Scientist: The target is a bacterial ChrR-like cupin domain-containing protein.

Target sequence: MSPTPSSSYASQPVLAERMPWIPMTSPGLSFKPLRFFKDGGGWMYLFRLEPGTVIPLHRHTGESHAFNLSGTRELLDTGEVIGPGGYVYEPAGNVDSWRVTGTEPLVLLINTRGGVEYLTADGQVSRHVTPADRLEFYRKWCEANGQAFLATLE

Starting minibinder sequence: GKEEAIKILEKILDSDEPIPQEIIAAILKAYSAAQRSGDKSGIGKRIKELAKKIMYKIPSKELMKAYEEANFSDDISFDEDIKYLIDLAKR

The two are predicted to dock like this:
């Protein structure tokens, strides 16, 4: 009987269409985890946001890469509107807020290194979300909803 | 009851009058709880529709203030959030 490989030397596909959207704490936000990187290395998600949803002021503690699969958003610090096929890079330490525009849900592919610090209007950290926090959130959600925890995503 | 309070909130959101900040925050909190609990009730559905109207209608700065006031958490208490929203609607 062969042991289950845990090697990073093989392709590790994730079929997102077979996964449920997992509702998050913020209103109108849900995700599908694709990968949780070890040692605080970040995450890879699909994010889905309902029209009008705002992502309030936050700081990325590592770089972030976001690609619009569908829908549009406005970057509130620049006024730039990003539609399908658009890509936004954020360096480590970047602070922004943004909002879903139009009438269709926004779906982003996001790769974030490190985590996210949500900020009050005066710049104080009100909440810090780490990759470990997201993984534990996913684990608890699976338990509560009778869903299989996909250990290979770590 | 719950139905009467929801109708009051629907009228408030359809009017040109400013929406009280407490009501905005309470609706968003109830939406978060409904979303996280997987609620499929008629009341939960109407809360989600109210919240979507707010999120589409309200200027970004006011919406961000409501997010801070609501202070969302991982704890789910849809019944308590609905009761609070009902009490606010009757004021």
């Amino acid at each position: 009987m062969s042991p289950t490989p845990s090697s990073s030397y093989a392709s590790q596909p994730v079929l997102a269409e077979r996964m449920p959207w997992i509702p998050m704490t913020s209103p109108g936000l849900s995700f599908k985890p694709l990968r949780f990187f070890k040692d605080g290395g970040g995450w890879m998600y699909l994010f889905r946001l309902e029209p009008g949803t705002v992502i309030p002021l936050h700081r990325h503690t590592g770089e972030s890469h976001a690609f619009n699969l569908s829908g549009t958003r406005e970057l509130l610090d620049t006024g730039e509107v990003i539609g399908p096929g658009g890509y936004v890079y954020e360096p480590a330490g970047n602070v922004d807020s943004w909002r879903v525009t139009g009438t269709e849900p926004l779906v982003l592919l996001i790769n974030t290194r490190g985590g996210v610090e949500y900020l009050t209007a005066d710049g104080q950290v009100s909440r810090h979300v780490t990759p470990a926090d997201r993984l534990e959130f996913y684990r608890k959600w699976c338990e509560a909803n009778g869903q299989a925890f996909l250990a290979t995503l770590e | 009851g719950k139905e009467e309070a929801i109708k009051i909130l629907e009228k408030i959101l359809d009017s040109d009058e400013p929406i009280p900040q407490e009501i905005i925050a309470a609706i968003l909190k109830a939406y978060s709880a409904a979303q996280r609990s997987g609620d499929k009730s008629g009341i939960g559905k109407r809360i989600k529709e109210l919240a979507k109207k707010i999120m589409y209608k309200i200027p970004s700065k006011e919406l961000m203030k409501a997010y801070e006031e609501a202070n969302f958490s991982d704890d789910i208490s849809f019944d308590e959030d609905i009761k609070y929203l009902i009490d606010l609607a009757k004021r």

All structures and effects on binding here are computed predictions, not measurements.

The first step makes the replacements L28Y, S32A and Y67R in the binder. Leu28 grazes target Pro27, Ser32 touches that proline and hydrogen-bonds to the backbone of target Thr25, and Tyr67 lies against target Pro27, Val54 and Pro56. What happens?

Colleague: It ranks worse than the start, which remains the best design so far. The variant has no reliable bound position. All the changes border target Pro27, so the fit there may suffer, but none can be blamed alone.

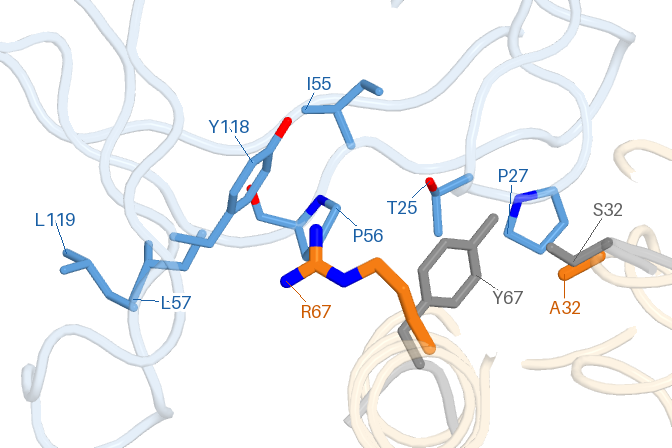
Y67R and S32A overlaid on the earlier pose near target Thr25, Pro27 and Pro56, with old side chains gray, new ones orange and target residues blue. Throughout, dashed lines are the polar contacts of just the one model drawn; some don't hold up in repeat predictions, and the text doesn't count them.

Scientist: What about G42E, S60F and S73E? Binder Gly42, in helix 3, has no lasting target contact. Ser60, in helix 4, touches target Leu76 and hydrogen-bonds to target Arg99, while Ser73, in a loop, just brushes target Thr25.

Colleague: This ranks far better, and all three replacements carry forward. Phe60 rests against target Val54, Leu76 and Arg99. Glu73 hydrogen-bonds to target Thr25 and forms a salt bridge with target Arg127, while Glu42 makes no steady contact. Elsewhere, binder Tyr67 gains a hydrogen bond to the backbone of target Pro27, and binder Leu28 settles against that proline, though a few other contacts lapse. Covering a hydrophobic patch and pairing opposite charges could both help, but their shares cannot be separated.

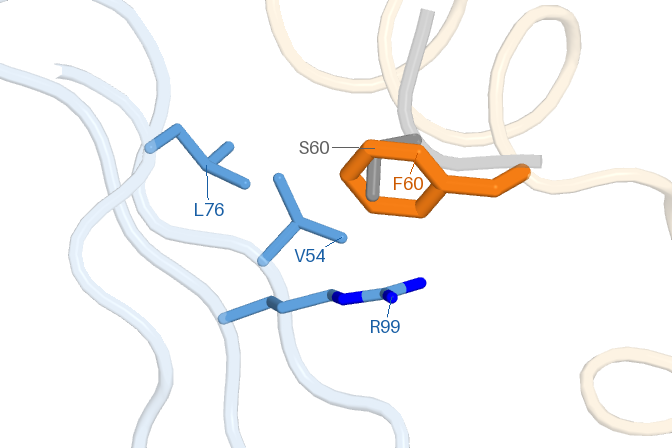
S60F with target Val54, Leu76 and Arg99.

Scientist: So binder Leu28, in helix 2, now leans on target Pro27. How does L28I fare?

Colleague: It ranks far worse than the best design so far, and Leu28 stays. No dependable complex emerges. Isoleucine has the same volume as leucine but branches closer to the backbone, so it may meet the proline poorly or crowd its own helix.

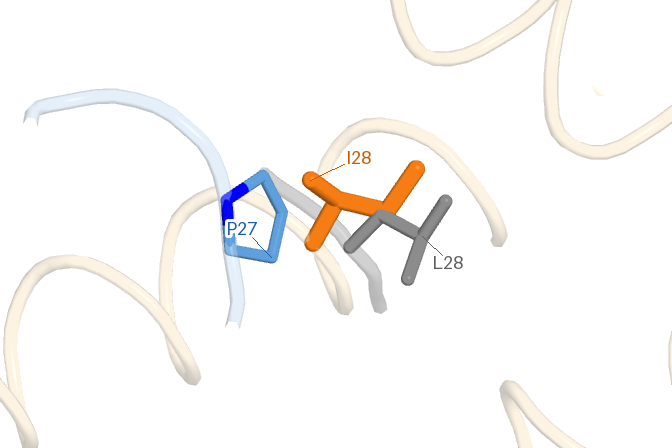
L28I beside target Pro27.

Scientist: Next is F60Y, at the binder ring that covers target Val54, Leu76 and Arg99. What is the result?

Colleague: Tyrosine ranks far worse, so Phe60 is kept. The binder's placement becomes uncertain. The only addition is a hydroxyl, which may clash or be buried without a hydrogen-bond partner. The starting serine has a hydroxyl too, so the likely trouble is its location at the tip of a long, rigid side chain.

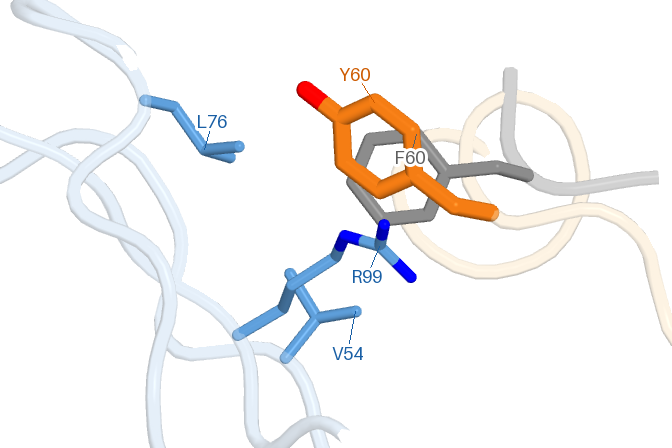
F60Y with target Val54, Leu76 and Arg99.

Scientist: Binder Arg36, in helix 2, touches target Thr25. What does R36M do?

Colleague: The ranking is about the same, and Arg36 stays. Methionine touches target Pro23, Met24, Thr25 and Phe137, yet the wider contact brings no clear gain. That suggests the positive charge is dispensable and a long neutral side chain serves about as well.

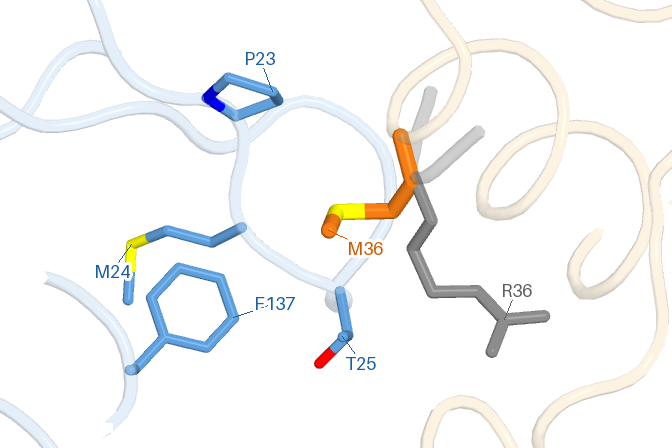
R36M among target Pro23, Met24, Thr25 and Phe137.

Scientist: Now take Y56E, F60S and M64N together. Binder Tyr56, in helix 3, sits against target Pro51. In helix 4, Phe60 covers target Val54, Leu76 and Arg99, and Met64 meets target Val54 and Pro56.

Colleague: The combination ranks far worse and is dropped. There is no trustworthy bound arrangement to inspect. Each replacement trades a large, mostly nonpolar side chain for a smaller polar one, which probably leaves the target's hydrophobic surface poorly covered. This step does not tell us which matters most.

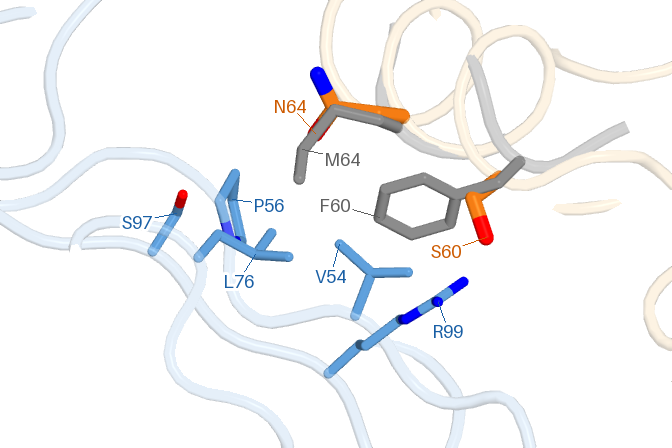
M64N and F60S overlaid on the earlier pose near target Val54, Pro56, Leu76 and Arg99.

Scientist: How about Q35I, Y67F and F72L? Binder Gln35, in helix 2, touches target Pro23 and hydrogen-bonds to the backbone of target Met24, Ser26, Gly28 and Leu29. Tyr67 bonds to the backbone of target Pro27 and lies against target Pro27, Val54 and Pro56. Phe72, in a binder loop, covers target Thr25, Ser26 and Pro27.

Colleague: Together they rank far worse, and none is adopted. The prediction cannot place the binder with confidence. Isoleucine and phenylalanine lack the hydrogen-bonding groups they replace, and leucine lacks a flat ring, so any of these losses could contribute.

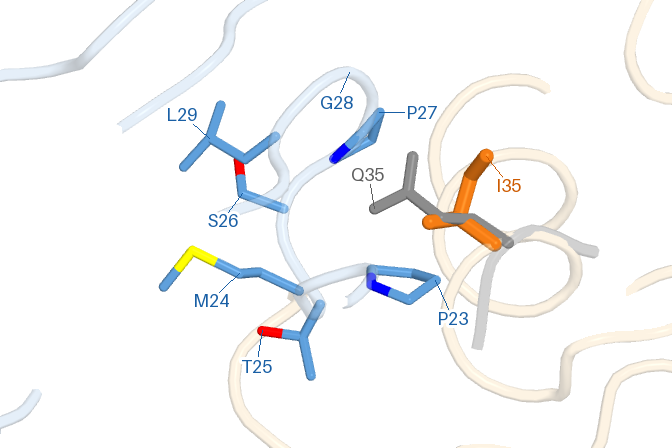
Q35I overlaid on the earlier pose beside target Pro23 through Leu29.

Scientist: Another step combines Y31A, E68S and F72L. Binder Tyr31, in helix 2, contacts target Pro27, Glu68 in helix 4 contacts target Pro56, and Phe72 spans target Thr25 to Pro27. Where does it rank?

Colleague: Far worse, leaving the best design so far unchanged. No clear binding mode appears. All three side chains shrink, which plausibly loosens the fit around the target's prolines, though no single replacement is isolated.

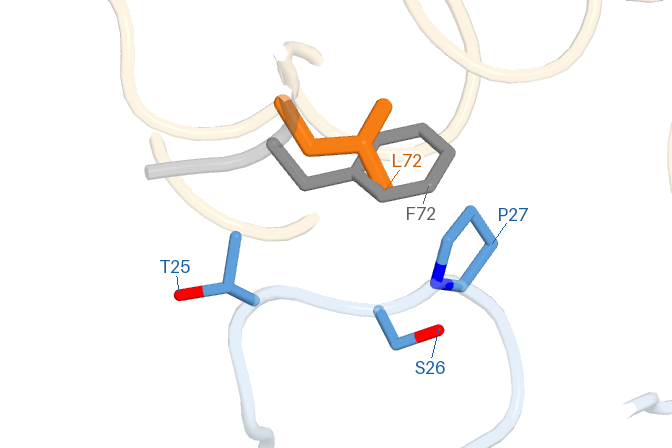
F72L beside target Thr25, Ser26 and Pro27.

Scientist: And Y67I alone? The binder's tyrosine reaches across target Pro27, Val54 and Pro56, with a hydrogen bond to the Pro27 backbone.

Colleague: That ranks far worse, so Tyr67 remains. The variant's contacts are too uncertain to read. Isoleucine is hydrophobic, but its side chain cannot make the hydrogen bond and is probably too short to bridge those two stretches of the target.

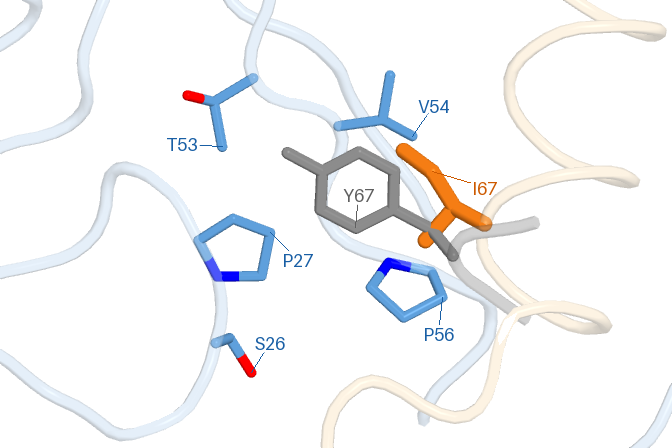
Y67I with target Pro27, Thr53, Val54 and Pro56.

Scientist: Back at binder Arg36, which rests on target Thr25, what comes of R36D?

Colleague: Aspartate ranks far worse and is set aside. The model finds no convincing placement. Since methionine is tolerated, losing the positive charge is unlikely to be the whole cause. The negative charge, the short side chain or aspartate's low preference for helices could each be responsible.

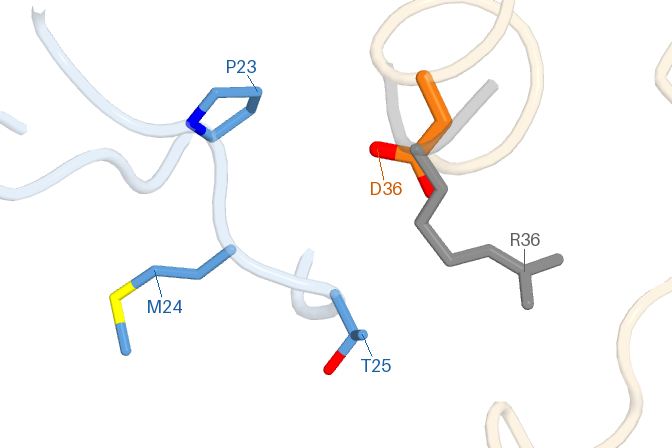
R36D near target Pro23, Met24 and Thr25.

Scientist: Consider Y67F, F72L and E73S. Binder Tyr67 hydrogen-bonds to target Pro27, Phe72 lies along target Thr25 to Pro27, and Glu73 bonds to target Thr25 and pairs with target Arg127.

Colleague: This set ranks far worse and does not carry forward. How it would sit on the target is unresolved. It removes the tyrosine hydroxyl, an aromatic ring and the charge behind the salt bridge, so the predicted hold on the target loop may weaken in several ways at once.

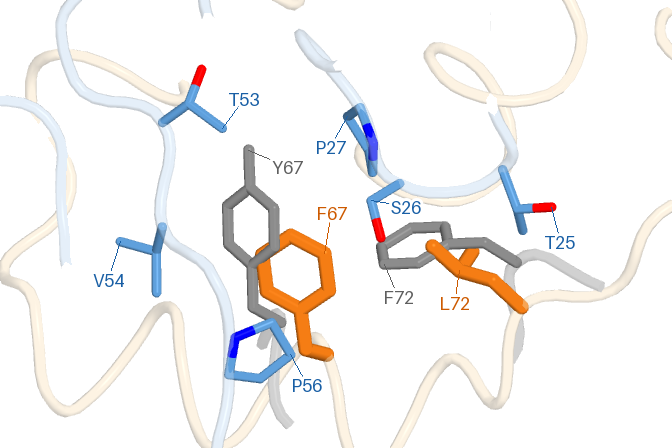
Y67F and F72L with target Thr25, Ser26, Pro27, Val54 and Pro56.

Scientist: What about R36E, again replacing the binder arginine that contacts target Thr25?

Colleague: With glutamate the design ranks far worse, and Arg36 is retained. Again there is no reliable complex. Glutamate is longer than aspartate and comfortable in helices, so their shared negative charge looks like the common problem. The contacts themselves do not explain why it is disfavored.

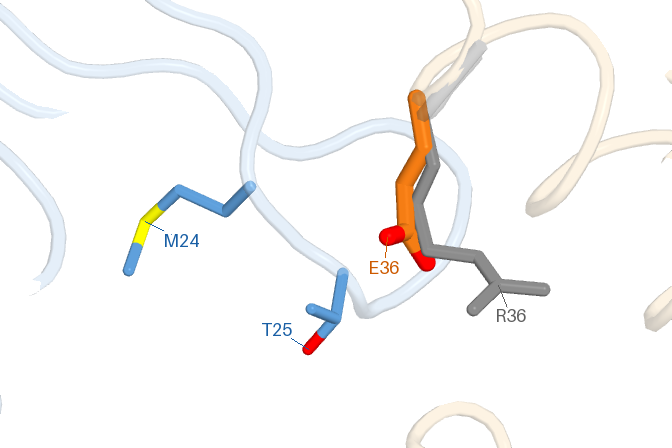
R36E near target Met24 and Thr25.

Scientist: Then there is Q35M. Binder Gln35 touches target Pro23 and bonds to the backbone of target Met24, Ser26, Gly28 and Leu29. How does methionine compare?

Colleague: It ranks far worse, so Gln35 stays. The bound position is left in doubt. Methionine has similar reach but lacks the amide, which both donates and accepts hydrogen bonds. Because this replacement comes alone, it points more directly to those backbone bonds as important.

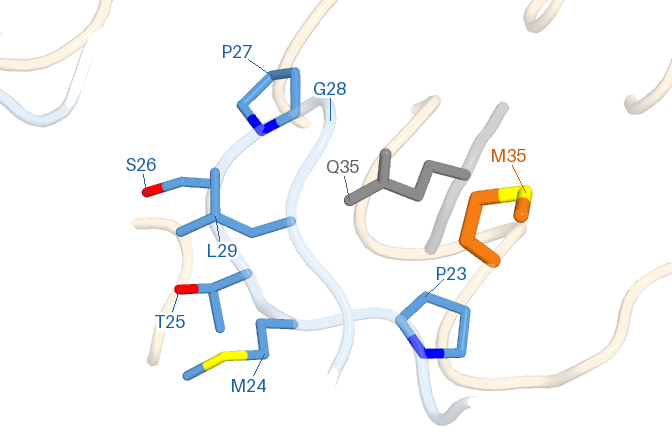
Q35M beside target Pro23 through Leu29.

Scientist: Binder Tyr31 sits in helix 2 against target Pro27. What happens with Y31P?

Colleague: The variant ranks far worse and is discarded. It yields no credible docking arrangement. Proline removes the aromatic ring and lacks the backbone hydrogen that a helix uses, so it may also distort the segment carrying binder Ser32 and Gln35.

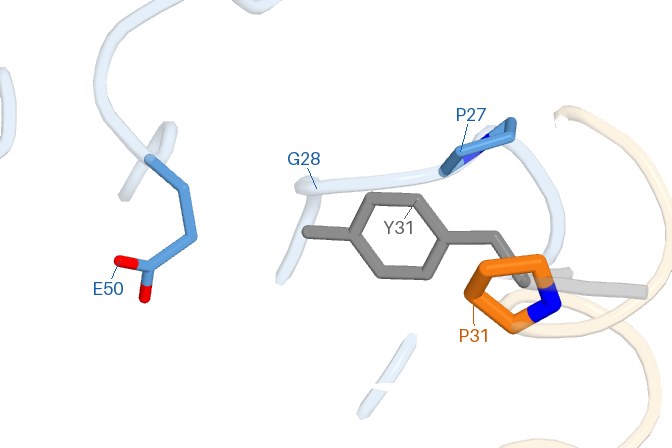
Y31P overlaid on the earlier pose near target Pro27, Gly28 and Glu50.

Scientist: Binder Tyr56 sits in helix 3 against target Pro51. What happens with Y56L?

Colleague: It ranks far better and becomes the best design so far. Leu56 still touches target Pro51, and binder Tyr31 regains a contact with target Gly28. A smaller nonpolar side chain may let the binder seat more snugly, although such modest contact changes do not fully explain so large a gain.

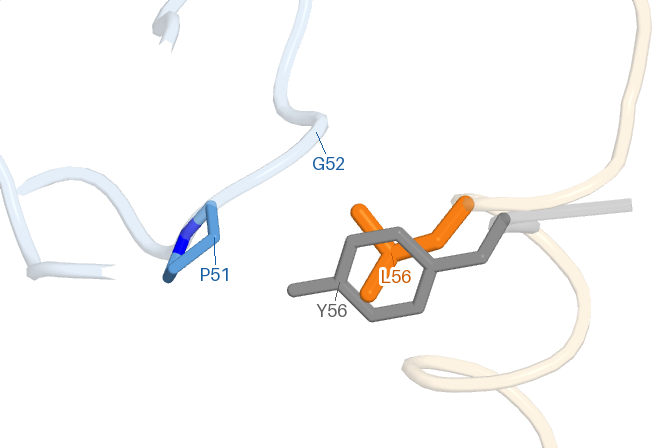
Y56L beside target Pro51 and Gly52.

Scientist: Which design is best overall?

Colleague: The one carrying G42E, Y56L, S60F and S73E. It ranks far better than the start, and its interface is predicted with confidence.

Its sequence is: GKEEAIKILEKILDSDEPIPQEIIAAILKAYSAAQRSGDKSEIGKRIKELAKKIMLKIPFKELMKAYEEANFEDDISFDEDIKYLIDLAKR

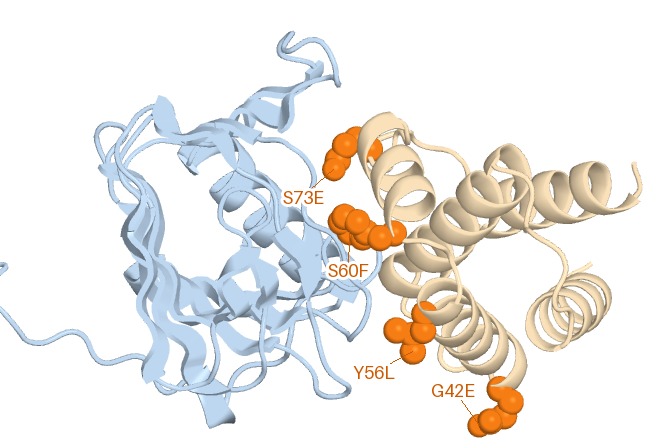
The whole final complex, with the target pale blue, the binder pale orange and side chains that differ from the start as orange spheres.

Scientist: What does this target want from a binder?

Colleague: The predictions favor a close fit around the target loop from Pro23 to Gly28. Binder Gln35 supplies an amide for its backbone, Ser32 adds a hydrogen bond, and Leu28, Tyr31, Tyr67 and Phe72 surround target Pro27. They also favor nonpolar cover nearby, with binder Leu56 on target Pro51, Phe60 on target Val54 and Leu76, and Met64 on target Val54 and Pro56. An acidic residue at binder position 73 complements target Arg127. Support for binder positions 32, 64, 72 and 73 is less direct, since they change only in combinations.

In the binder, the predictions disfavor isoleucine at 28 or 67, proline at 31, losing the amide at 35 and tyrosine at 60. Position 36 accepts arginine or methionine, but acidic side chains there are best avoided.